Scientist: The target is a NIPSNAP family protein from Pseudomonas, and the site is a largely helical surface with a neighbouring strand. Our binder is a nanobody, numbered sequentially along its chain rather than by an antibody scheme.

The target sequence is MITCHVRYIIDPYQLDAFERYARAWIPVVTKMGGQHHGYFLPAEGANNVAYCLFSFSSFADYERYRQETAVDPECVRLVEDASELKFIVSYERSFLRPLLG

The starting binder is QVQLQESGGGLVQAGGSLRLSCAASGRTSSIYSMGWFRQAPGKEREFVATVNWRLGIPVYADFVKGRFTLSRDNAKNMVYLQMNSLKPEDTAVYYCGAELDDKRRPGPFGQWYWGQGTQVTVSS

This is the structural model for those sequences.
């Protein structure tokens, strides 16, 4: 099992756009064989940092998921929206061994 | 920006073989993954086989079932798809695709670039 962690720097003027993007992405990961652990949005502190965690059984399964998103119509639309509106300013992706309860 | 050039498509009888080639040029240092997708008339484009450029490990769609083999020449920025035991169901336009993960672009997914496609037709 491998967990993908993403730290986002988002445009604080576009938090609603990021939230719509994130809500749509959760079921995509599940549809493609992953376990989504959630997005974590600004509440107190920095107003432009969000986190996302999801897991796959292996790196190969994660890579398969990426390839499926390349041609899934909803995923293509979500990525195009993010690219056009630029609500994600930057990101850092890391892969972690999960230690879940 | 990357440009992709496919070759090797054609007409082949069922049970036959074809070898597709794709060469990438331009901003090739930003390639995250590269490989093959296909689209039959009236269907959505689907993943066939790709390789993660850094790890070198290919991944295949389930319908491939060992019939196709992806290989690459990293120095020349080329990928190859050896297609064996072809079936009429494999008839489609085959597209080379590359995902560029340019760190100067926002978002956790890179931009996909596509070739013009090469027709593969498998007759019964």
């Amino acid at each position: 099992m491998i967990t993908c962690h993403v730290r986002y720097i988002i445009d604080p003027y576009q938090l609603d756009a990021f939230e719509r993007y994130a809500r749509a992405w959760i079921p995509v990961v599940t549809k493609m064989g992953g376990q989504h652990h959630g997005y974590f949005l600004p509440a107190e502190g920095a107003n432009n940092v969000a986190y996302c965690l999801f897991s796959f059984s292996s790196f190969a399964d994660y890579e398969r998921y990426r390839q499926e998103t390349a041609v899934d119509p909803e995923c293509v639309r979500l990525v195009e929206d993010a690219s056009e509106l630029k609500f994600i300013v930057s990101y850092e992706r890391s892969f972690l061994r999960p230690l879940l309860g | 920006q990357v440009q992709l050039q496919e070759s090797g498509g054609g007409l082949v009888q069922a049970g036959g073989s074809l070898r597709l080639s794709c060469a990438a040029s331009g901003r090739t240092s930003s390639i995250y993954s590269m490989g093959w997708f296909r689209q039959a008339p009236g269907k959505e484009r689907e993943f066939v086989a790709t390789v993660n450029w850094r790890l070198g490990i290919p991944v295949y769609a389930d319908f491939v079932k060992g019939r196709f083999t992806l290989s690459r020449d990293n120095a020349k920025n080329m990928v190859y798809l050896q297609m064996n035991s072809l079936k009429p169901e494999d008839t489609a336009v085959y597209y080379c695709g590359a995902e560029l993960d340019d760190k100067r672009r926002p978002g956790p997914f890179g931009q996909w670039y596509w070739g013009q496609g090469t027709q593969v037709t498998v007759s019964s």

Colleague: The structures and binding effects, however plausible, are all predicted rather than measured. Each candidate is built on and compared with the best design so far, which we call the reference.

Scientist: I'm thinking about G107R with G110A, in CDR3. Worth it?

Colleague: Probably not; binding is predicted to fall. Gly107's backbone hydrogen bond to target Tyr91 gives way to a glancing arginine contact, while position 110 still only grazes target Arg66. Binder Arg105 loses its hydrogen bond to target Ser83, and binder Phe109 leaves target Trp25 and Arg66. New packing nearby apparently cannot compensate.

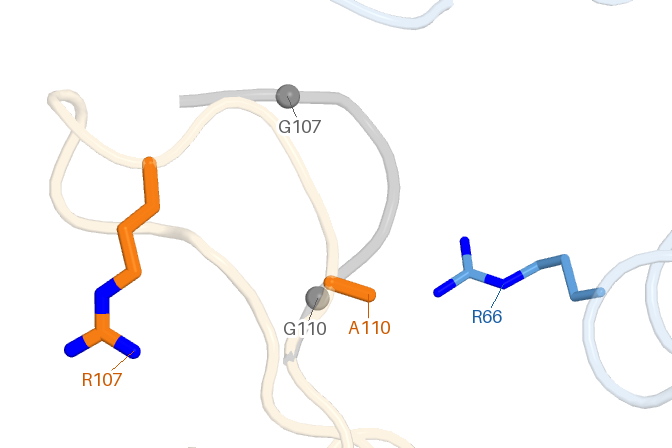
G107R and G110A near target Arg66, with the old binder laid onto the new pose, old side chains gray, new ones orange and target residues blue. These views use one predicted model apiece and draw its polar contacts as dashes; some don't hold up in repeat predictions, and the text doesn't count them.

Scientist: Predict the consequence of N52D with D101I for target engagement.

Colleague: Probably weaker engagement. Asn52 in CDR2 hydrogen-bonds to target Glu63, while Asp101 in CDR3 hardly reaches target Tyr91. No reliable pose emerges, so repulsion between the new aspartate and Glu63 is only an inference.

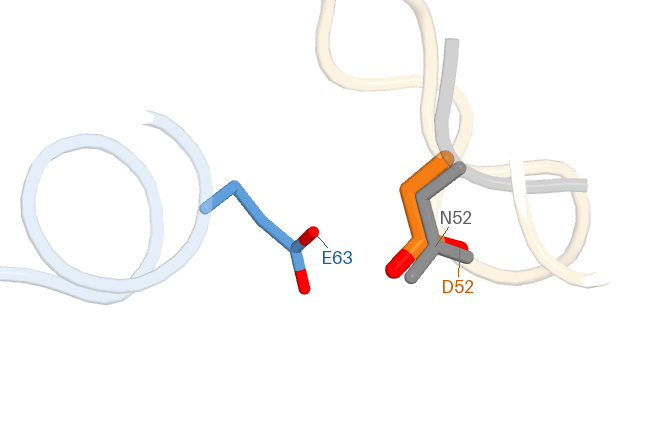
N52D beside target Glu63.

Scientist: What would you expect T50W with D101S to do to binding strength, if anything?

Colleague: Probably weaken it greatly. Thr50 in CDR2 rests against target Gln67, where tryptophan may not fit. But the candidate cannot be placed confidently, and losing binder Asp101 could also matter.

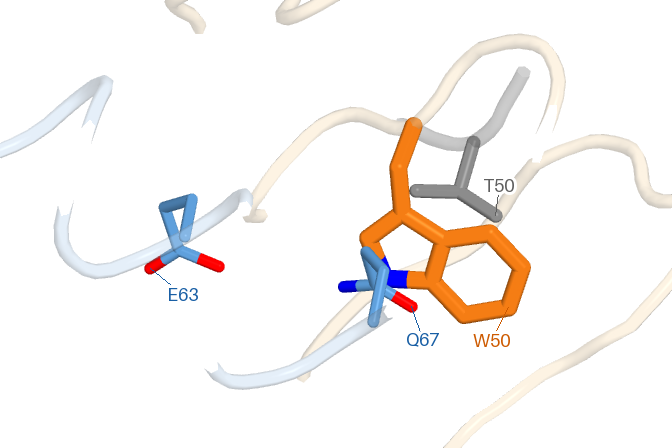
T50W with target Glu63 and Gln67.

Scientist: Is binding worse or better with N52L and G110R?

Colleague: Neither; it is predicted to be about the same, so the reference stays. Leu52 packs against target Glu63 instead of hydrogen-bonding, and Arg110 brings positive charge near target Arg66 and Arg93. Binder Gly107 loses its bond to target Tyr91, and binder Phe109 trades target Trp25 and Arg66 for Ala82. The contacts don't explain why this is tolerated.

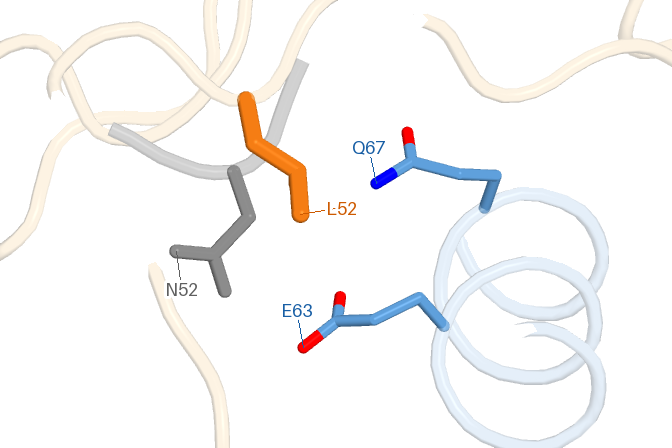
N52L with target Glu63 and Gln67.

Scientist: In which direction do Y32H and F109I push binding?

Colleague: Downward, by prediction. Tyr32 in CDR1 hydrogen-bonds to target Glu63 and leans on Arg66, while Phe109 in CDR3 lies against target Trp25, Arg66 and Val79. The smaller replacements may not cover those surfaces, though there is no dependable pose to check.

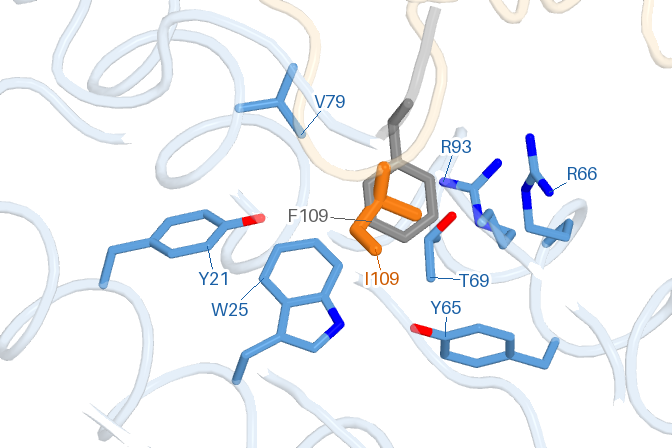
F109I among target Tyr21, Trp25, Tyr65, Arg66 and Val79.

Scientist: Would Y32G with G107N be worth making?

Colleague: Not for binding; little change is expected, and neither is kept. Gly32 gives up the tyrosine's contacts, while Asn107 hydrogen-bonds to target Ser83 in place of the backbone bond to Tyr91. A loss and a gain may cancel, or both may matter little.

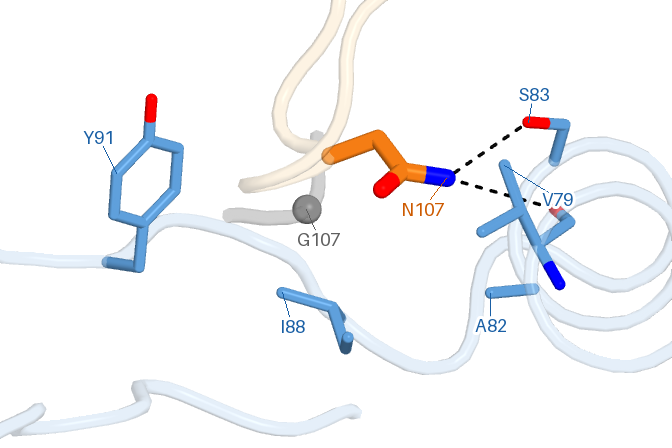
G107N with target Val79, Ala82, Ser83, Ile88 and Tyr91.

Scientist: What follows for engagement from S33T with F109I?

Colleague: Probably weaker engagement. Position 33 in CDR1 only brushes target Gln67 either way. Ile109 keeps target Trp25 and Arg66 but exchanges Val79 for Tyr65. Both candidates carrying it fare worse, suggesting that a flat ring suits this partly aromatic pocket, although neither isolates the replacement.

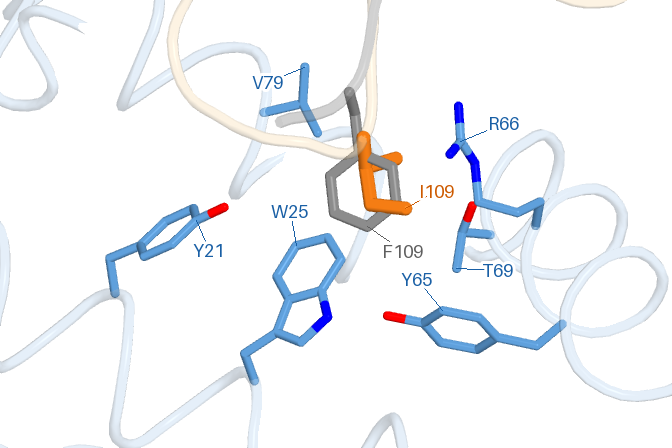
F109I with target Trp25, Tyr65, Arg66, Thr69 and Val79.

Scientist: What, if anything, should E99L with R105K do to the strength of binding?

Colleague: Probably weaken it. In CDR3, Glu99 forms a salt bridge with target Arg66, and Arg105 hydrogen-bonds to target Ser83. Leucine cannot pair with a charge, and lysine has less reach than arginine. Either could be responsible, and the pose is uncertain.

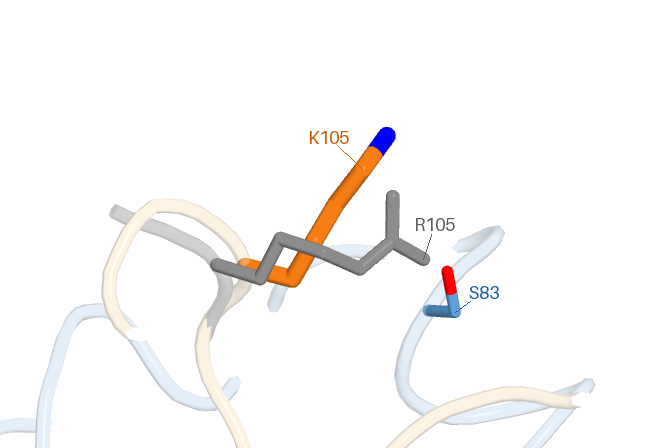
R105K beside target Ser83.

Scientist: Is binding worse or better with G107V alone?

Colleague: Better, the prediction says, and this becomes the reference. Valine packs against target Ala82 and Ser83, where glycine has no side chain to offer. That compact nonpolar contact seems to outweigh losing both the backbone bond to target Tyr91 and binder Phe109's contact with target Arg66.

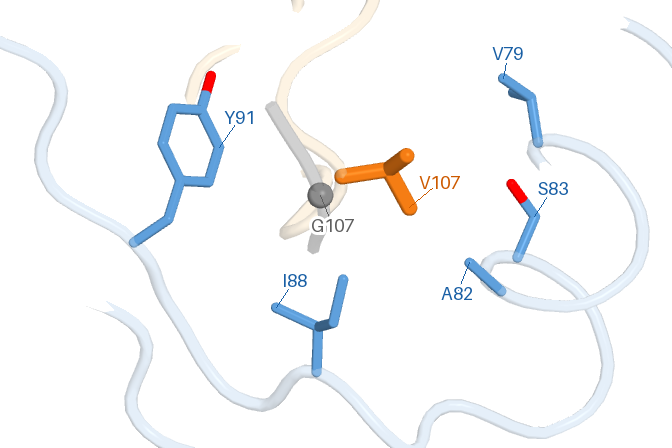
G107V with target Val79, Ala82, Ser83, Ile88 and Tyr91.

Scientist: Which way do Y32Q and S33G move binding?

Colleague: Downward, as modelled. In this reference, binder Tyr32 hydrogen-bonds to target Glu63 and touches Arg66, while binder Ser33 hydrogen-bonds to target Gln67. Neither replacement holds a lasting contact. Gains elsewhere, including a salt bridge from binder Arg54 to target Glu63, seem insufficient to replace CDR1's grip.

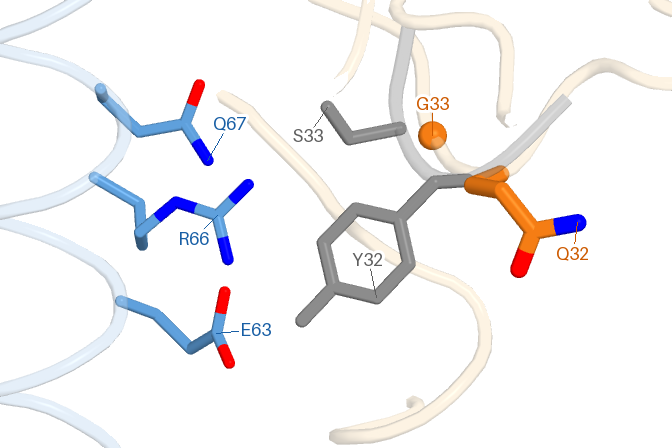
Y32Q and S33G with target Glu63, Arg66 and Gln67.

Scientist: How about Q111R with W112A? Worth it?

Colleague: Probably, yes. A gain in binding is predicted, and both are carried forward. Trp112 in CDR3 lies against target Gln67 and Ala70, whereas alanine makes no steady contact; nor does position 111, before or after. Binder Ile57 now meets target Ala60, and binder Phe109 regains target Arg66, though framework Phe37 loses target Ala70. Removing bulk may let the binder settle differently, but the local contacts don't explain the gain.

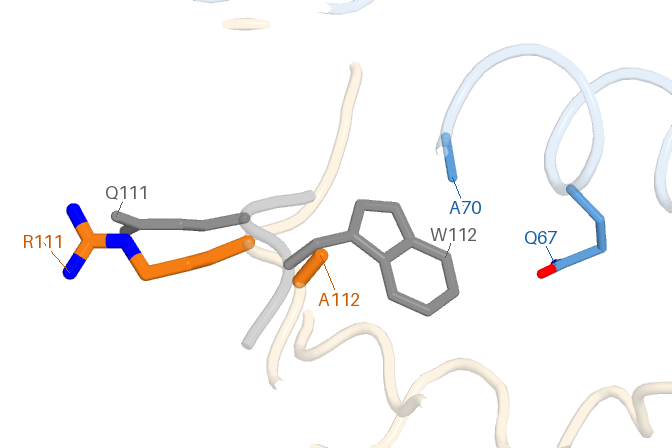
W112A and Q111R with target Gln67 and Ala70.

Scientist: Predict how S33A with P106M affects engagement.

Colleague: Probably weaker engagement. Alanine lacks the hydroxyl that bonds to target Gln67. In CDR3, Met106 keeps proline's contact with target Val89 and adds Ile88. Binder Val107 gains a backbone bond to target Tyr91 but leaves Ser83, and binder Phe109 leaves target Arg66. The cost could come from the missing hydroxyl or a less constrained loop.

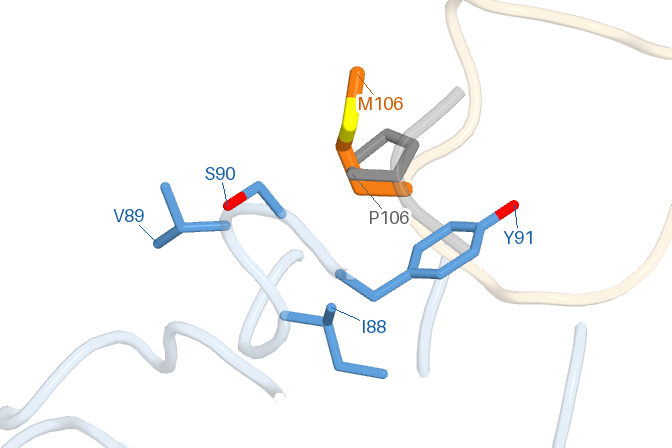
P106M with target Ile88, Val89, Ser90 and Tyr91.

Scientist: What would you expect P58L with P108G to do to binding strength?

Colleague: Probably strengthen it, and both join the reference. Gly108 in CDR3 keeps the backbone hydrogen bond to target Arg93 but sheds proline's packing against Tyr8 and Tyr91. Position 58 in CDR2 has no stable target contact in either form, yet its neighbour Ile57 gains target Phe59, while framework Glu44 loses target Pro73. Removing the prolines may relax the loops, but neither replacement can take sole credit.

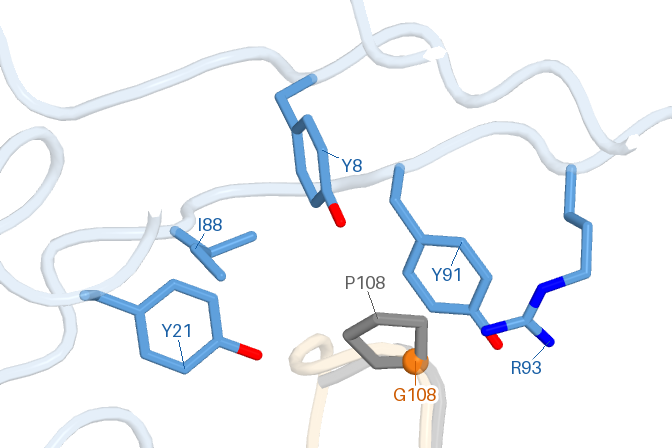
P108G with target Tyr8, Tyr21, Ile88, Tyr91 and Arg93.

Scientist: Is binding worse or better with T50S and L55R?

Colleague: Neither; it is computed to be much the same, so they are not kept. Serine preserves threonine's contact with target Gln67. Arg55 in CDR2 lies against target Phe59, as leucine does, and adds a salt bridge to Glu63. The cost of stripping water from those charges may offset their attraction.

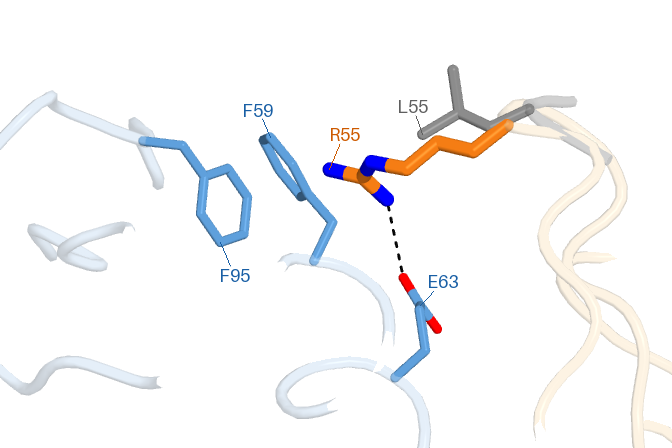
L55R with target Phe59, Glu63 and Phe95.

Scientist: In which direction does N52Y push binding?

Colleague: Sharply downward, by prediction. Binder Asn52 both hydrogen-bonds to and packs against target Glu63, and with tyrosine no convincing pose appears. Since leucine is tolerated in a paired candidate, crowding by the ring seems likelier than the lost bond alone.

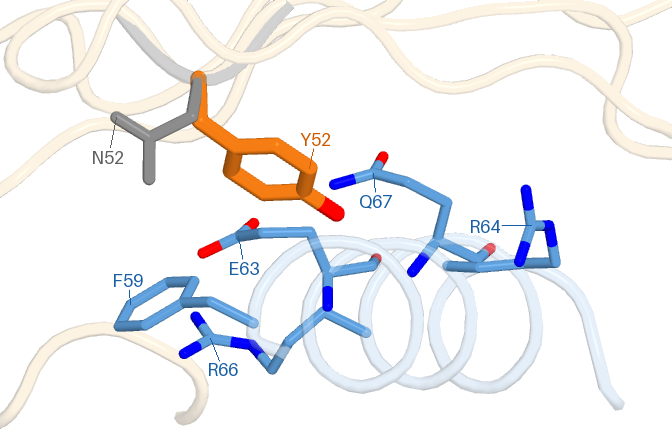
N52Y laid onto the earlier design's pose, with target Phe59, Glu63, Arg64, Arg66 and Gln67.

Scientist: Is S33R with P106T worth making?

Colleague: Probably not; binding is expected to drop. Arg33 trades serine's bond to target Gln67 for a salt bridge with Glu63, but also presses against the target's positive Arg66. It appears to displace binder Tyr32, which loses both Glu63 and Arg66. Meanwhile, Thr106 only skims target Val89, where proline packs.

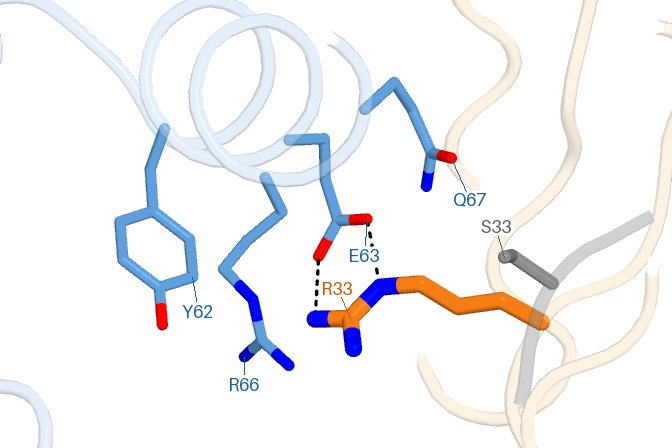
S33R with target Tyr62, Glu63, Arg66 and Gln67.

Scientist: Which design comes out best overall?

Colleague: The one carrying P58L, G107V, P108G, Q111R and W112A. It is predicted to bind far better than the start, with moderate confidence in the modelled interface.

Its sequence is QVQLQESGGGLVQAGGSLRLSCAASGRTSSIYSMGWFRQAPGKEREFVATVNWRLGILVYADFVKGRFTLSRDNAKNMVYLQMNSLKPEDTAVYYCGAELDDKRRPVGFGRAYWGQGTQVTVSS

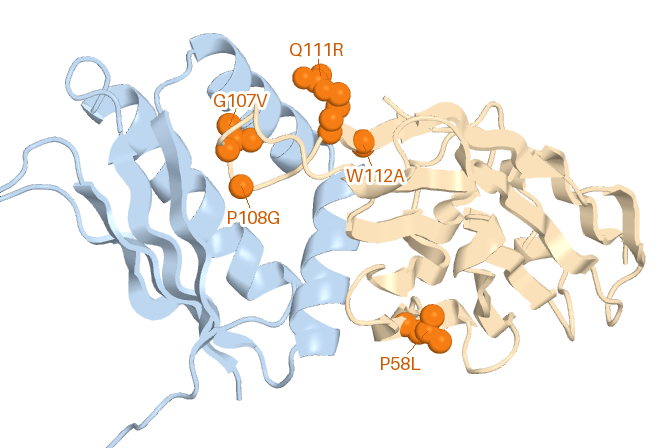
The whole final complex, with the target pale blue, the binder pale orange and side chains that differ from the start as orange spheres.

Scientist: So what does this target want from a binder?

Colleague: In CDR3, the predictions favor a compact nonpolar side chain at 107 against target Ala82 and Ser83, the only gain traced to a single replacement. Paired candidates support keeping aromatic Phe109 against target Trp25, Arg66 and Val79, acidic Glu99 opposite target Arg66, Arg105 by target Ser83 and Pro106 on target Val89. They also favor binder Leu58 together with Gly108, and Arg111 together with Ala112.

Around target Glu63 and Gln67, the predictions favor hydrogen bonds from binder Tyr32, Ser33 and Asn52, and a small residue at 50. Binder Leu55 and Ile57 cover target Phe59, while framework Phe37, Arg45 and Trp114 surround target Val71. The clearest thing to avoid is a bulky ring at binder position 52, and probably at 50. Less certainly, the predictions argue against aspartate at 52 and arginine at 33 or 107, and an added salt bridge to target Glu63 is no assurance of a gain.